Side-chain replacements in a minibinder against integration host factor subunit beta

The target was integration host factor subunit beta from a Verrucomicrobiales bacterium.

Target sequence: MFPIEEHHTLTKKGIAQYVSQQEGTERPVSQHDLQVIVHHTLDCISDALAEGRKVELRNFGVFDVVTRKARVGRNPKKPTVTVQIPPKKTVRFRPGKELKSAVSHLGLAE

Starting minibinder sequence: SSISDEELRAFLDFANGLLLFQVGEQIRAEVKARLAAGDPDAEKELREVERFMERNLREAIEALYRIIDFRRARNQ

Predicted complex (target, then binder):
């Protein structure tokens, strides 16, 4: 039986509860262990990005570090005035197939 | 720290499943509002989103067990 209730928010407690239903008591997961694992997961992602490495989350998407080219910007209040914007490194996110499919259910703006 | 490529992959798979599940919860709330407003497509979309959520939660839990196994093996 799918354990997700209508107003359920993903929480450490909800994950532990779901795991208990799937495994009974054979492989219990404490909330402490879950908290450590979530923290470590975030550390793996942030450390890789800080080193300029690509992070691929299979069906969610890919984060990578790219260089954005120099460009010319404008002040919206003074559109004839231009400003030089230098190149810089930035994080680019490319959504994966599953994420794109999920968001396709959002309504369009009128 | 010094973890194997296999353990790193398990952490990334866990993040993938959790993030997609969380996205699904937000979209489910939106689709339920559209269902209440009488949108004729919303019932089918609700079922699709709920299947998406179940799949991704299952994958996150499977990755979690792999992470736990790696941690237990390291402590031996």
């Amino acid at each position: 039986m799918f354990p997700i209730e209508e107003h359920h928010t993903l929480t450490k407690k909800g994950i532990a509860q779901y795991v208990s239903q799937q495994e009974g008591t054979e492989r219990p997961v404490s909330q402490h262990d879950l908290q450590v694992i979530v923290h470590h997961t975030l550390d793996c992602i942030s450390d890789a990005l800080a080193e300029g490495r690509k992070v691929e989350l299979r069906n969610f998407g890919v984060f990578d570090v790219v260089t954005r080219k120099a460009r010319v910007g404008r002040n919206p209040k003074k559109p004839t005035v231009t400003v030089q914007i230098p190149p810089k490194k930035t994080v680019r996110f490319r959504p994966g197939k599953e994420l794109k499919s999920a968001v396709s259910h959002l309504g369009l703006a009128e | 720290s010094s973890i194997s490529d296999e353990e790193l992959r398990a952490f990334l798979d866990f993040a993938n499943g959790l993030l997609l599940f969380q996205v699904g919860e937000q979209i489910r709330a939106e689709v339920k509002a559209r269902l209440a407003a009488g949108d004729p497509d919303a019932e089918k979309e609700l079922r699709e989103v709920e299947r998406f959520m179940e799949r991704n939660l299952r994958e996150a839990i499977e990755a979690l067990y792999r992470i736990i196994d790696f941690r237990r093996a390291r402590n031996q």

All structures and binding outcomes described here were computed, and none was measured experimentally.

1. F11A+E25A+Y65R lowered predicted affinity sharply, and the starting design remained the template. The mutant could not be placed reliably on the target. In the template, Phe11 of binder helix 1 lay against target Ile37, His40, Thr41 and Cys44, Glu25 grazed target Leu10, and Tyr65 of helix 2 hydrogen-bonded to the target Arg27 backbone. Losing both rings was plausibly costly, although no replacement was isolated.

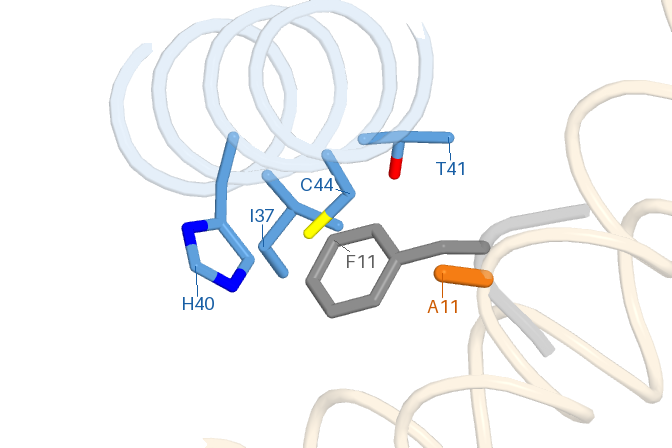
F11A beside target Ile37, His40, Thr41 and Cys44, with the old side chain gray, the new one orange and target residues blue. Only one of the repeated predictions is pictured each time, with dashes for its possible hydrogen bonds; the text counts only contacts that most of the models share.

2. I61R was a poorer predicted binder and was discarded. Ile61, in binder helix 2, had rested against target Tyr18 and Val19. The mutant's binding mode was too uncertain to show how the longer, charged arginine met these residues.

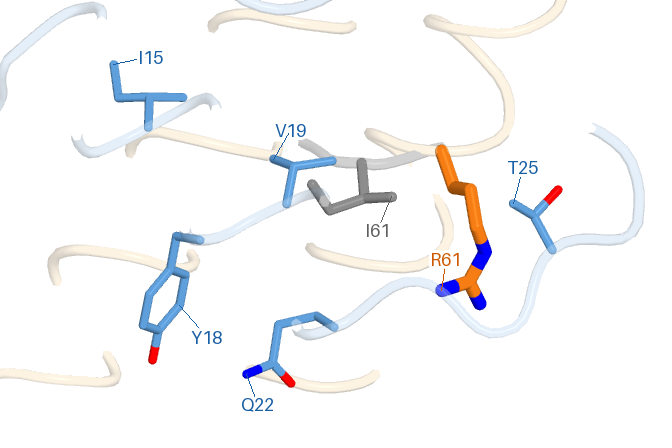
I61R with target Ile15, Tyr18, Val19, Gln22 and Thr25.

3. I27V increased predicted affinity and became the template. Ile27, in binder helix 1, had touched target Ala102, Val103, His105 and Leu106, whereas valine retained only Leu106. Elsewhere, binder Phe14 reached target Thr41 and binder Gln22 reached target Leu10. The smaller hydrophobic side chain may have let the helix settle more favorably.

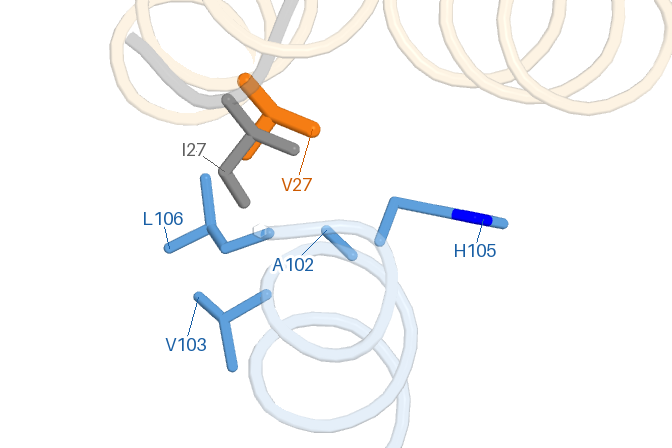
I27V with target Ala102, Val103, His105 and Leu106.

4. E45Q left predicted affinity essentially unchanged and was not kept. Glu45, in binder helix 2, touched target His105 and hydrogen-bonded to it; the neutral glutamine kept the contact without the bond. Gains and losses around target Tyr18, including a new hydrogen bond from binder Glu25, had no evident net effect.

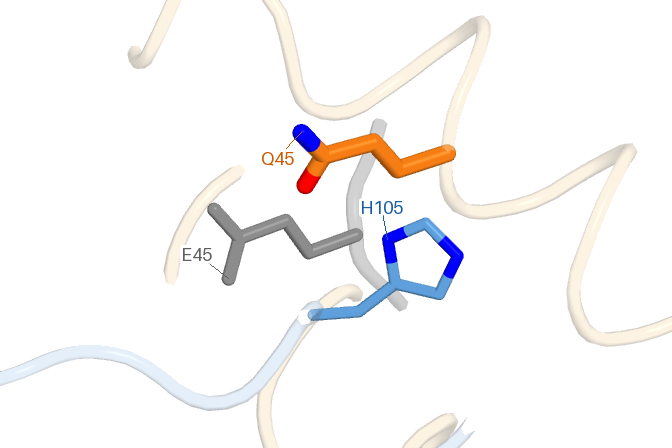
E45Q beside target His105.

5. F11Y produced a large increase in predicted affinity and was carried forward. Like the phenylalanine before it, binder Tyr11 lay against His40, Thr41 and Cys44 on a target helix. Its hydroxyl might have suited this partly polar surface, but no new hydrogen bond appeared, and the contacts did not explain the gain.

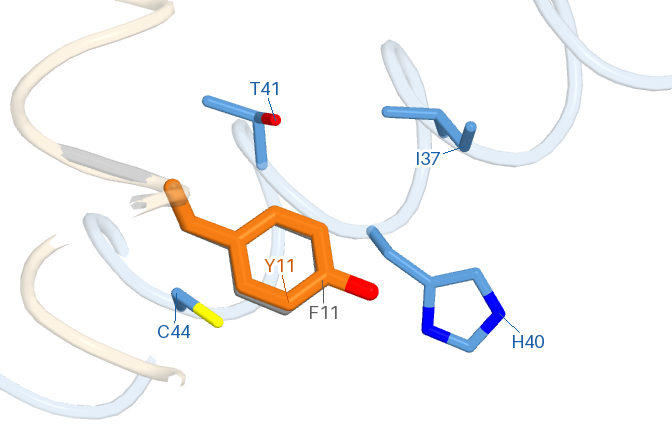
F11Y with target Ile37, His40, Thr41 and Cys44.

6. L19Y+E30Q+R72M was a much poorer predicted binder and was dropped. No dependable model of the complex emerged. Binder Leu19 and Glu30, in helix 1, had touched target Phe60 and Leu106, respectively, while Arg72 in helix 2 sat near the similarly charged target Arg27. Tyrosine may have crowded Phe60, but the effects could not be separated.

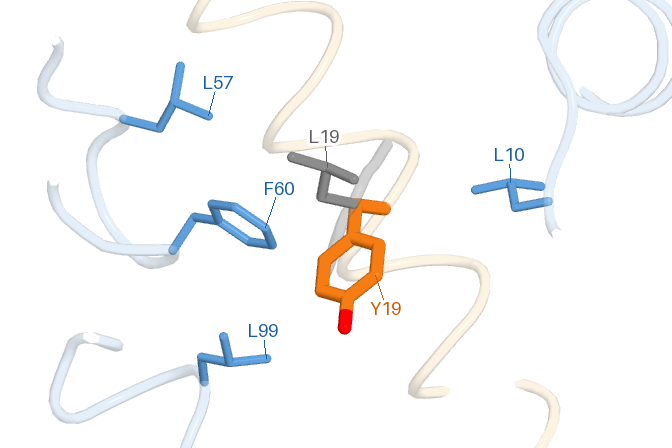
L19Y with target Leu10, Leu57, Phe60 and Leu99.

7. With L8F+N16A+E30D, all in binder helix 1, predicted affinity increased, and the mutant became the template. Phe8 extended the leucine's contact with target Cys44 to Ala48 and Arg53. Ala16 gave up the asparagine's hydrogen bonds to the backbone of target Asn59 and Phe60, but stayed against target Leu57 and reached Arg58. Asp30 remained beside target Leu106 and added a hydrogen bond to the Gly107 backbone. Binder Leu12 also gained target Ile45 and Val55, although binder Ala15 and Val27 lost contact with target Leu57 and His105, respectively. Broader hydrophobic coverage may have helped, but no single replacement could be credited.

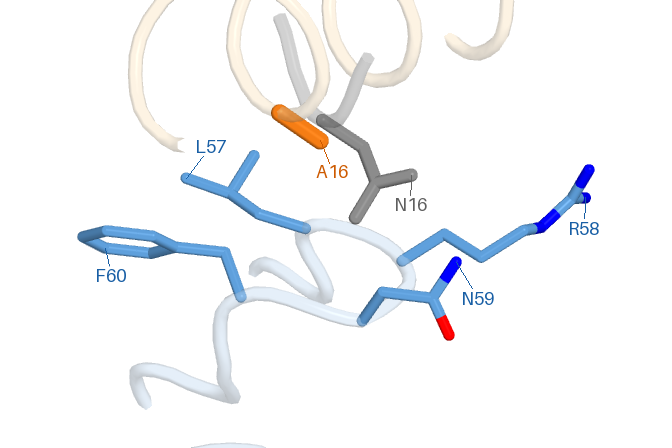
N16A with target Leu57, Arg58, Asn59 and Phe60.

8. I61R, made on the new template, gave a comparable predicted binder and was not retained. Binder Arg61 kept the isoleucine's contact with target Val19 and exchanged Tyr18 for a salt bridge with Glu23, while binder Phe21 met target Tyr18. The contrast with mutant 2 suggested that tolerance of arginine depended on the rest of the interface.

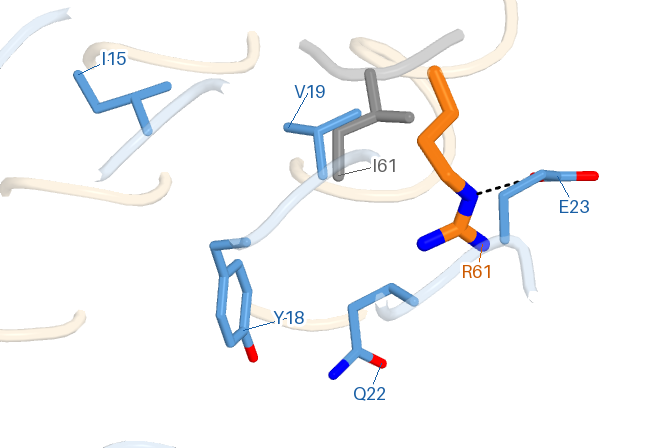
I61R with target Ile15, Tyr18, Val19, Gln22 and Glu23.

9. E25P made little difference to predicted affinity, and the template stood. Glu25, in binder helix 1, had no consistent partner, and proline only brushed target His8. Binder Gln22 gained a hydrogen bond to the target Leu10 backbone. Proline usually disrupts helices, so its tolerance in the model said little about folding stability.

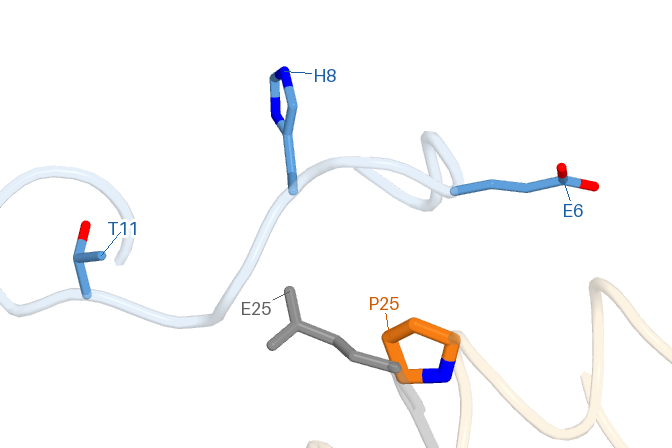
E25P with target Glu6, His8 and Thr11.

10. Predicted affinity decreased steeply with L64K, which was rejected. Leu64, in binder helix 2, had lain against target Leu34 and Ile37; lysine retained only Leu34. Binder Ile68 reached target Ile37, but more distant contacts, including that of binder Phe8 with target Arg53, were lost. Placing a charge against this aliphatic patch was the likely cause.

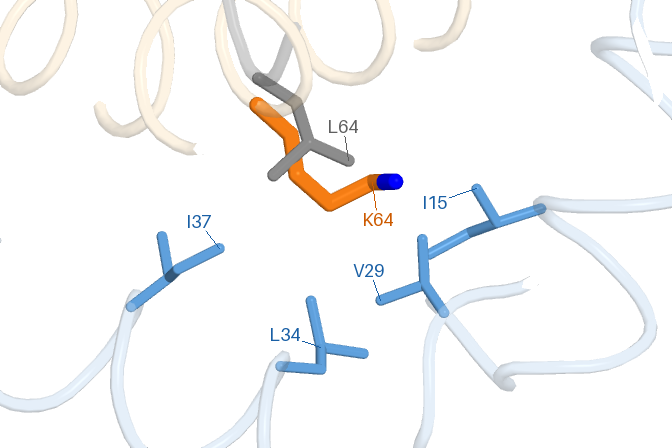
L64K with target Ile15, Val29, Leu34 and Ile37.

11. R51E neither raised nor lowered predicted affinity appreciably and was set aside. Neither side chain at this position in binder helix 2 engaged the target consistently, which probably explained why the charge could be reversed.

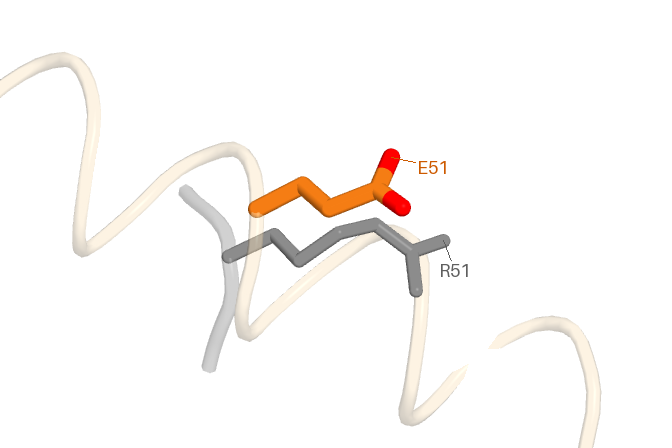
R51E, with no target residue near enough to be drawn.

12. Y11A+R34K+Y65F was a poorer predicted binder than the template and was not adopted. In binder helix 1, Ala11 kept target Thr41 and Cys44 but lost His40, which binder Ile3 and Glu7 now met. Lys34 preserved the arginine's hydrogen bond to the target His105 backbone. In helix 2, Phe65 still covered target Val19, Arg27 and Val29 but, lacking a hydroxyl, made no bond to the Arg27 backbone. Losing either that bond or the ring at position 11 could have accounted for the decline.

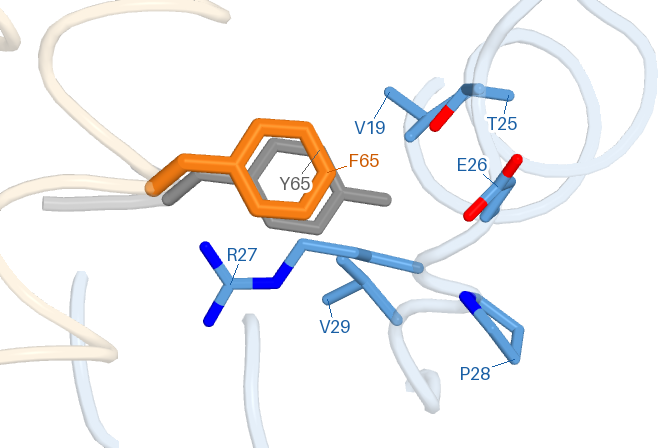
Y65F with target Val19, Thr25, Glu26, Arg27, Pro28 and Val29.

13. Q22L bound about as well as the template in the predictions and was not kept. Gln22, in binder helix 1, had no stable contact, and leucine only skimmed target Leu10 and Ile15. The added hydrophobic surface was probably too far from the target to be usefully buried.

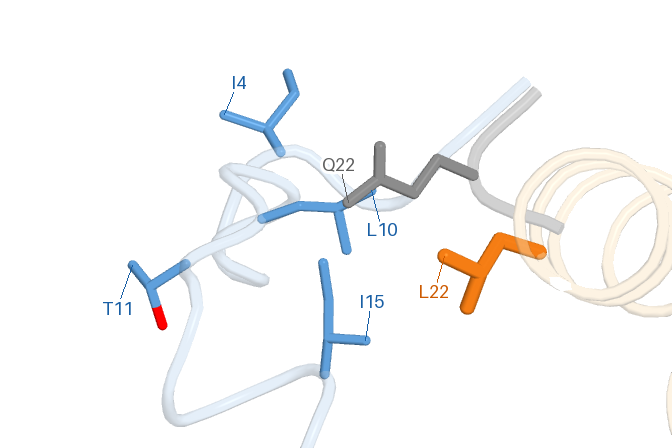
Q22L with target Ile4, Leu10, Thr11 and Ile15.

14. A16F+Q22W+R72E caused a large decrease in predicted affinity and was discarded. The mutant's position on the target was unresolved. Binder Ala16 had fitted against target Leu57 and Arg58, where phenylalanine may have been too bulky. However, tryptophan at the previously unengaged binder position 22 could also have interfered. Any benefit from reversing the binder's charge near target Arg27 was hidden.

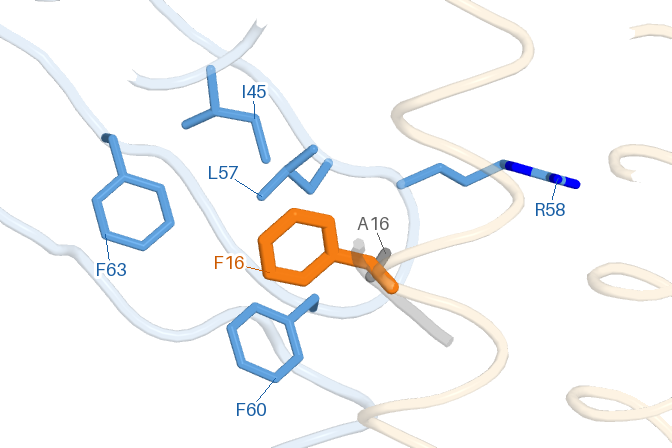
A16F with target Ile45, Leu57, Arg58, Phe60 and Phe63.

15. For F8Y, predicted affinity was about level with that of the template, which was retained. Tyr8, in binder helix 1, kept target Cys44 but lost the phenylalanine's contacts with Ala48 and Arg53. Those additional contacts therefore appeared dispensable, at least with a ring still in place.

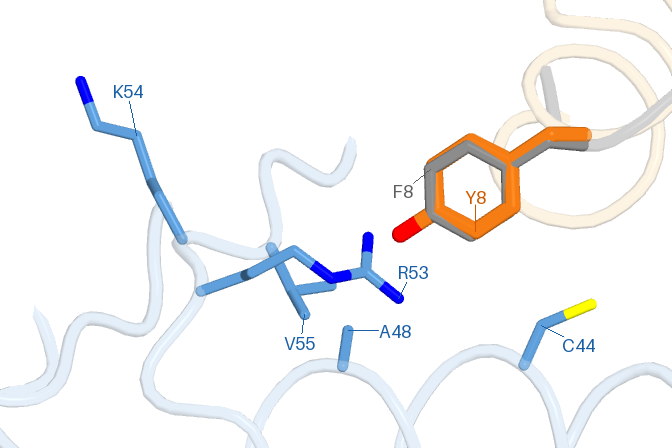
F8Y with target Cys44, Ala48, Arg53, Lys54 and Val55.

16. A16S was an equivalent predicted binder and was not carried forward. Binder Ser16 stayed against target Leu57 and traded the alanine's nonpolar contact with Arg58 for a hydrogen bond to its backbone. The site seemed to accept a small side chain of either polarity.

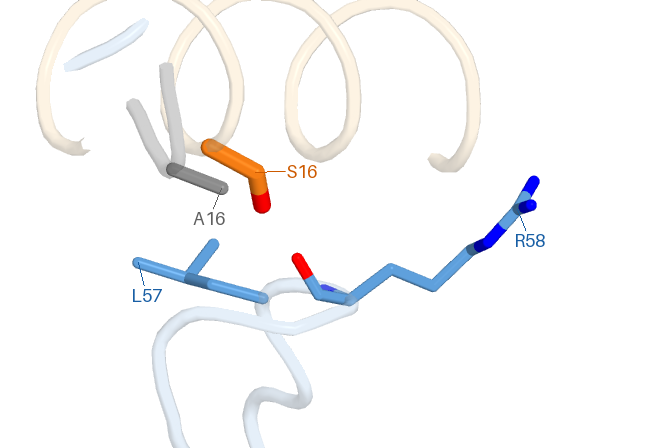
A16S with target Leu57 and Arg58.

17. I61M had no clear effect on predicted affinity, leaving the template in place. Like arginine in mutant 8, binder Met61 kept target Val19 and reached Glu23 instead of Tyr18, which binder Phe21 again touched. Methionine cannot form a salt bridge, so that interaction appeared unnecessary here.

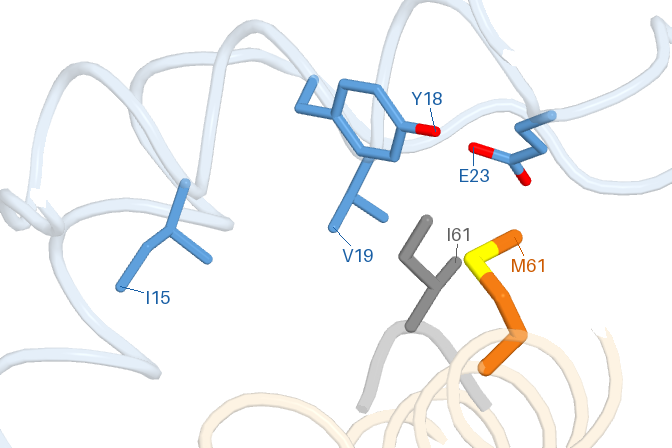
I61M with target Ile15, Tyr18, Val19 and Glu23.

18. Predicted affinity held steady with E45L, which was not adopted. Binder Leu45 touched target His105 without the glutamate's hydrogen bond. Binder Val49 lost that histidine, while binder Glu25 gained target Thr9 and Leu10. Together with E45Q, this suggested that the charge and hydrogen bond at position 45 contributed little.

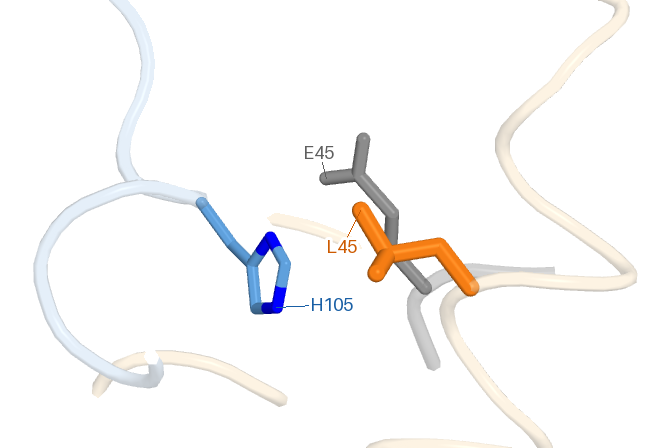
E45L beside target His105.

19. A15N was a far poorer predicted binder and was rejected. Ala15, in binder helix 1, had made only glancing contact with target Thr41, Ile45 and Leu57. Asparagine pressed against Thr41 and Ile45, while binder Phe14 lost target Thr41 and binder Glu45 lost its bond to target His105. The larger, polar amide probably crowded a mostly hydrophobic site without finding a hydrogen-bond partner.

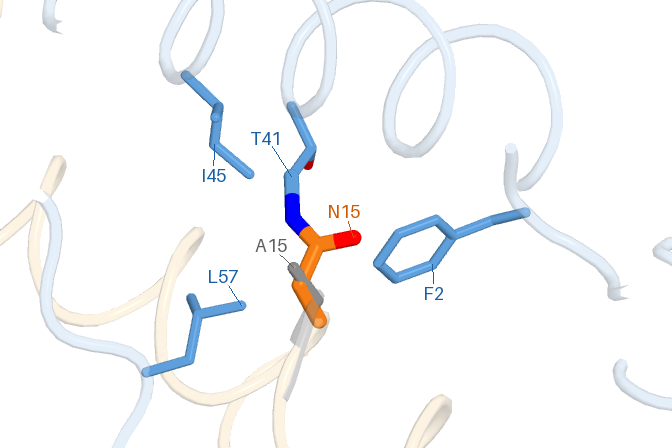
A15N with target Phe2, Thr41, Ile45 and Leu57.

The best design overall was mutant 7, which carried L8F+F11Y+N16A+I27V+E30D and was a far better predicted binder than the starting design, with a confidently modelled interface.

Final sequence: SSISDEEFRAYLDFAAGLLLFQVGEQVRADVKARLAAGDPDAEKELREVERFMERNLREAIEALYRIIDFRRARNQ

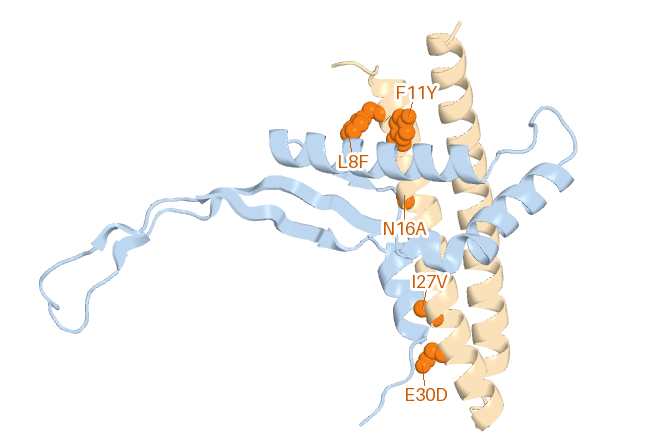
The final complex, with the target pale blue, the binder pale orange and side chains that differ from the start shown as orange spheres.

The predictions favored a broad, mainly hydrophobic interface carried by both binder helices. In helix 1, the clearest preference was for tyrosine at position 11, against target His40, Thr41 and Cys44. Valine was preferred to isoleucine at position 27, beside target Leu106. Position 8 accepted phenylalanine or tyrosine near target Cys44, and position 16 accepted alanine or serine near target Leu57; Phe8, Ala16 and Asp30 were beneficial as a group. Binder Leu12, Phe14, Leu19, Leu20 and Val23 supplied further nonpolar contacts but were never varied alone.

In helix 2, the predictions favored leucine at position 64, against target Leu34 and Ile37. Tyr65 combined ring contacts with a hydrogen bond to the target Arg27 backbone and appeared worth keeping, although it was only replaced in combination. Binder positions 22, 25, 45 and 51 tolerated the single replacements tried, as did position 61 on the final template, and extra polar interactions did not by themselves raise predicted affinity.

The predictions argued most directly against a charge such as lysine at binder position 64 and a larger polar residue such as asparagine in place of Ala15. Less certainly, because the evidence came from combined replacements, they disfavored removing the ring at position 11 or introducing bulky aromatic side chains at positions 16 and 19.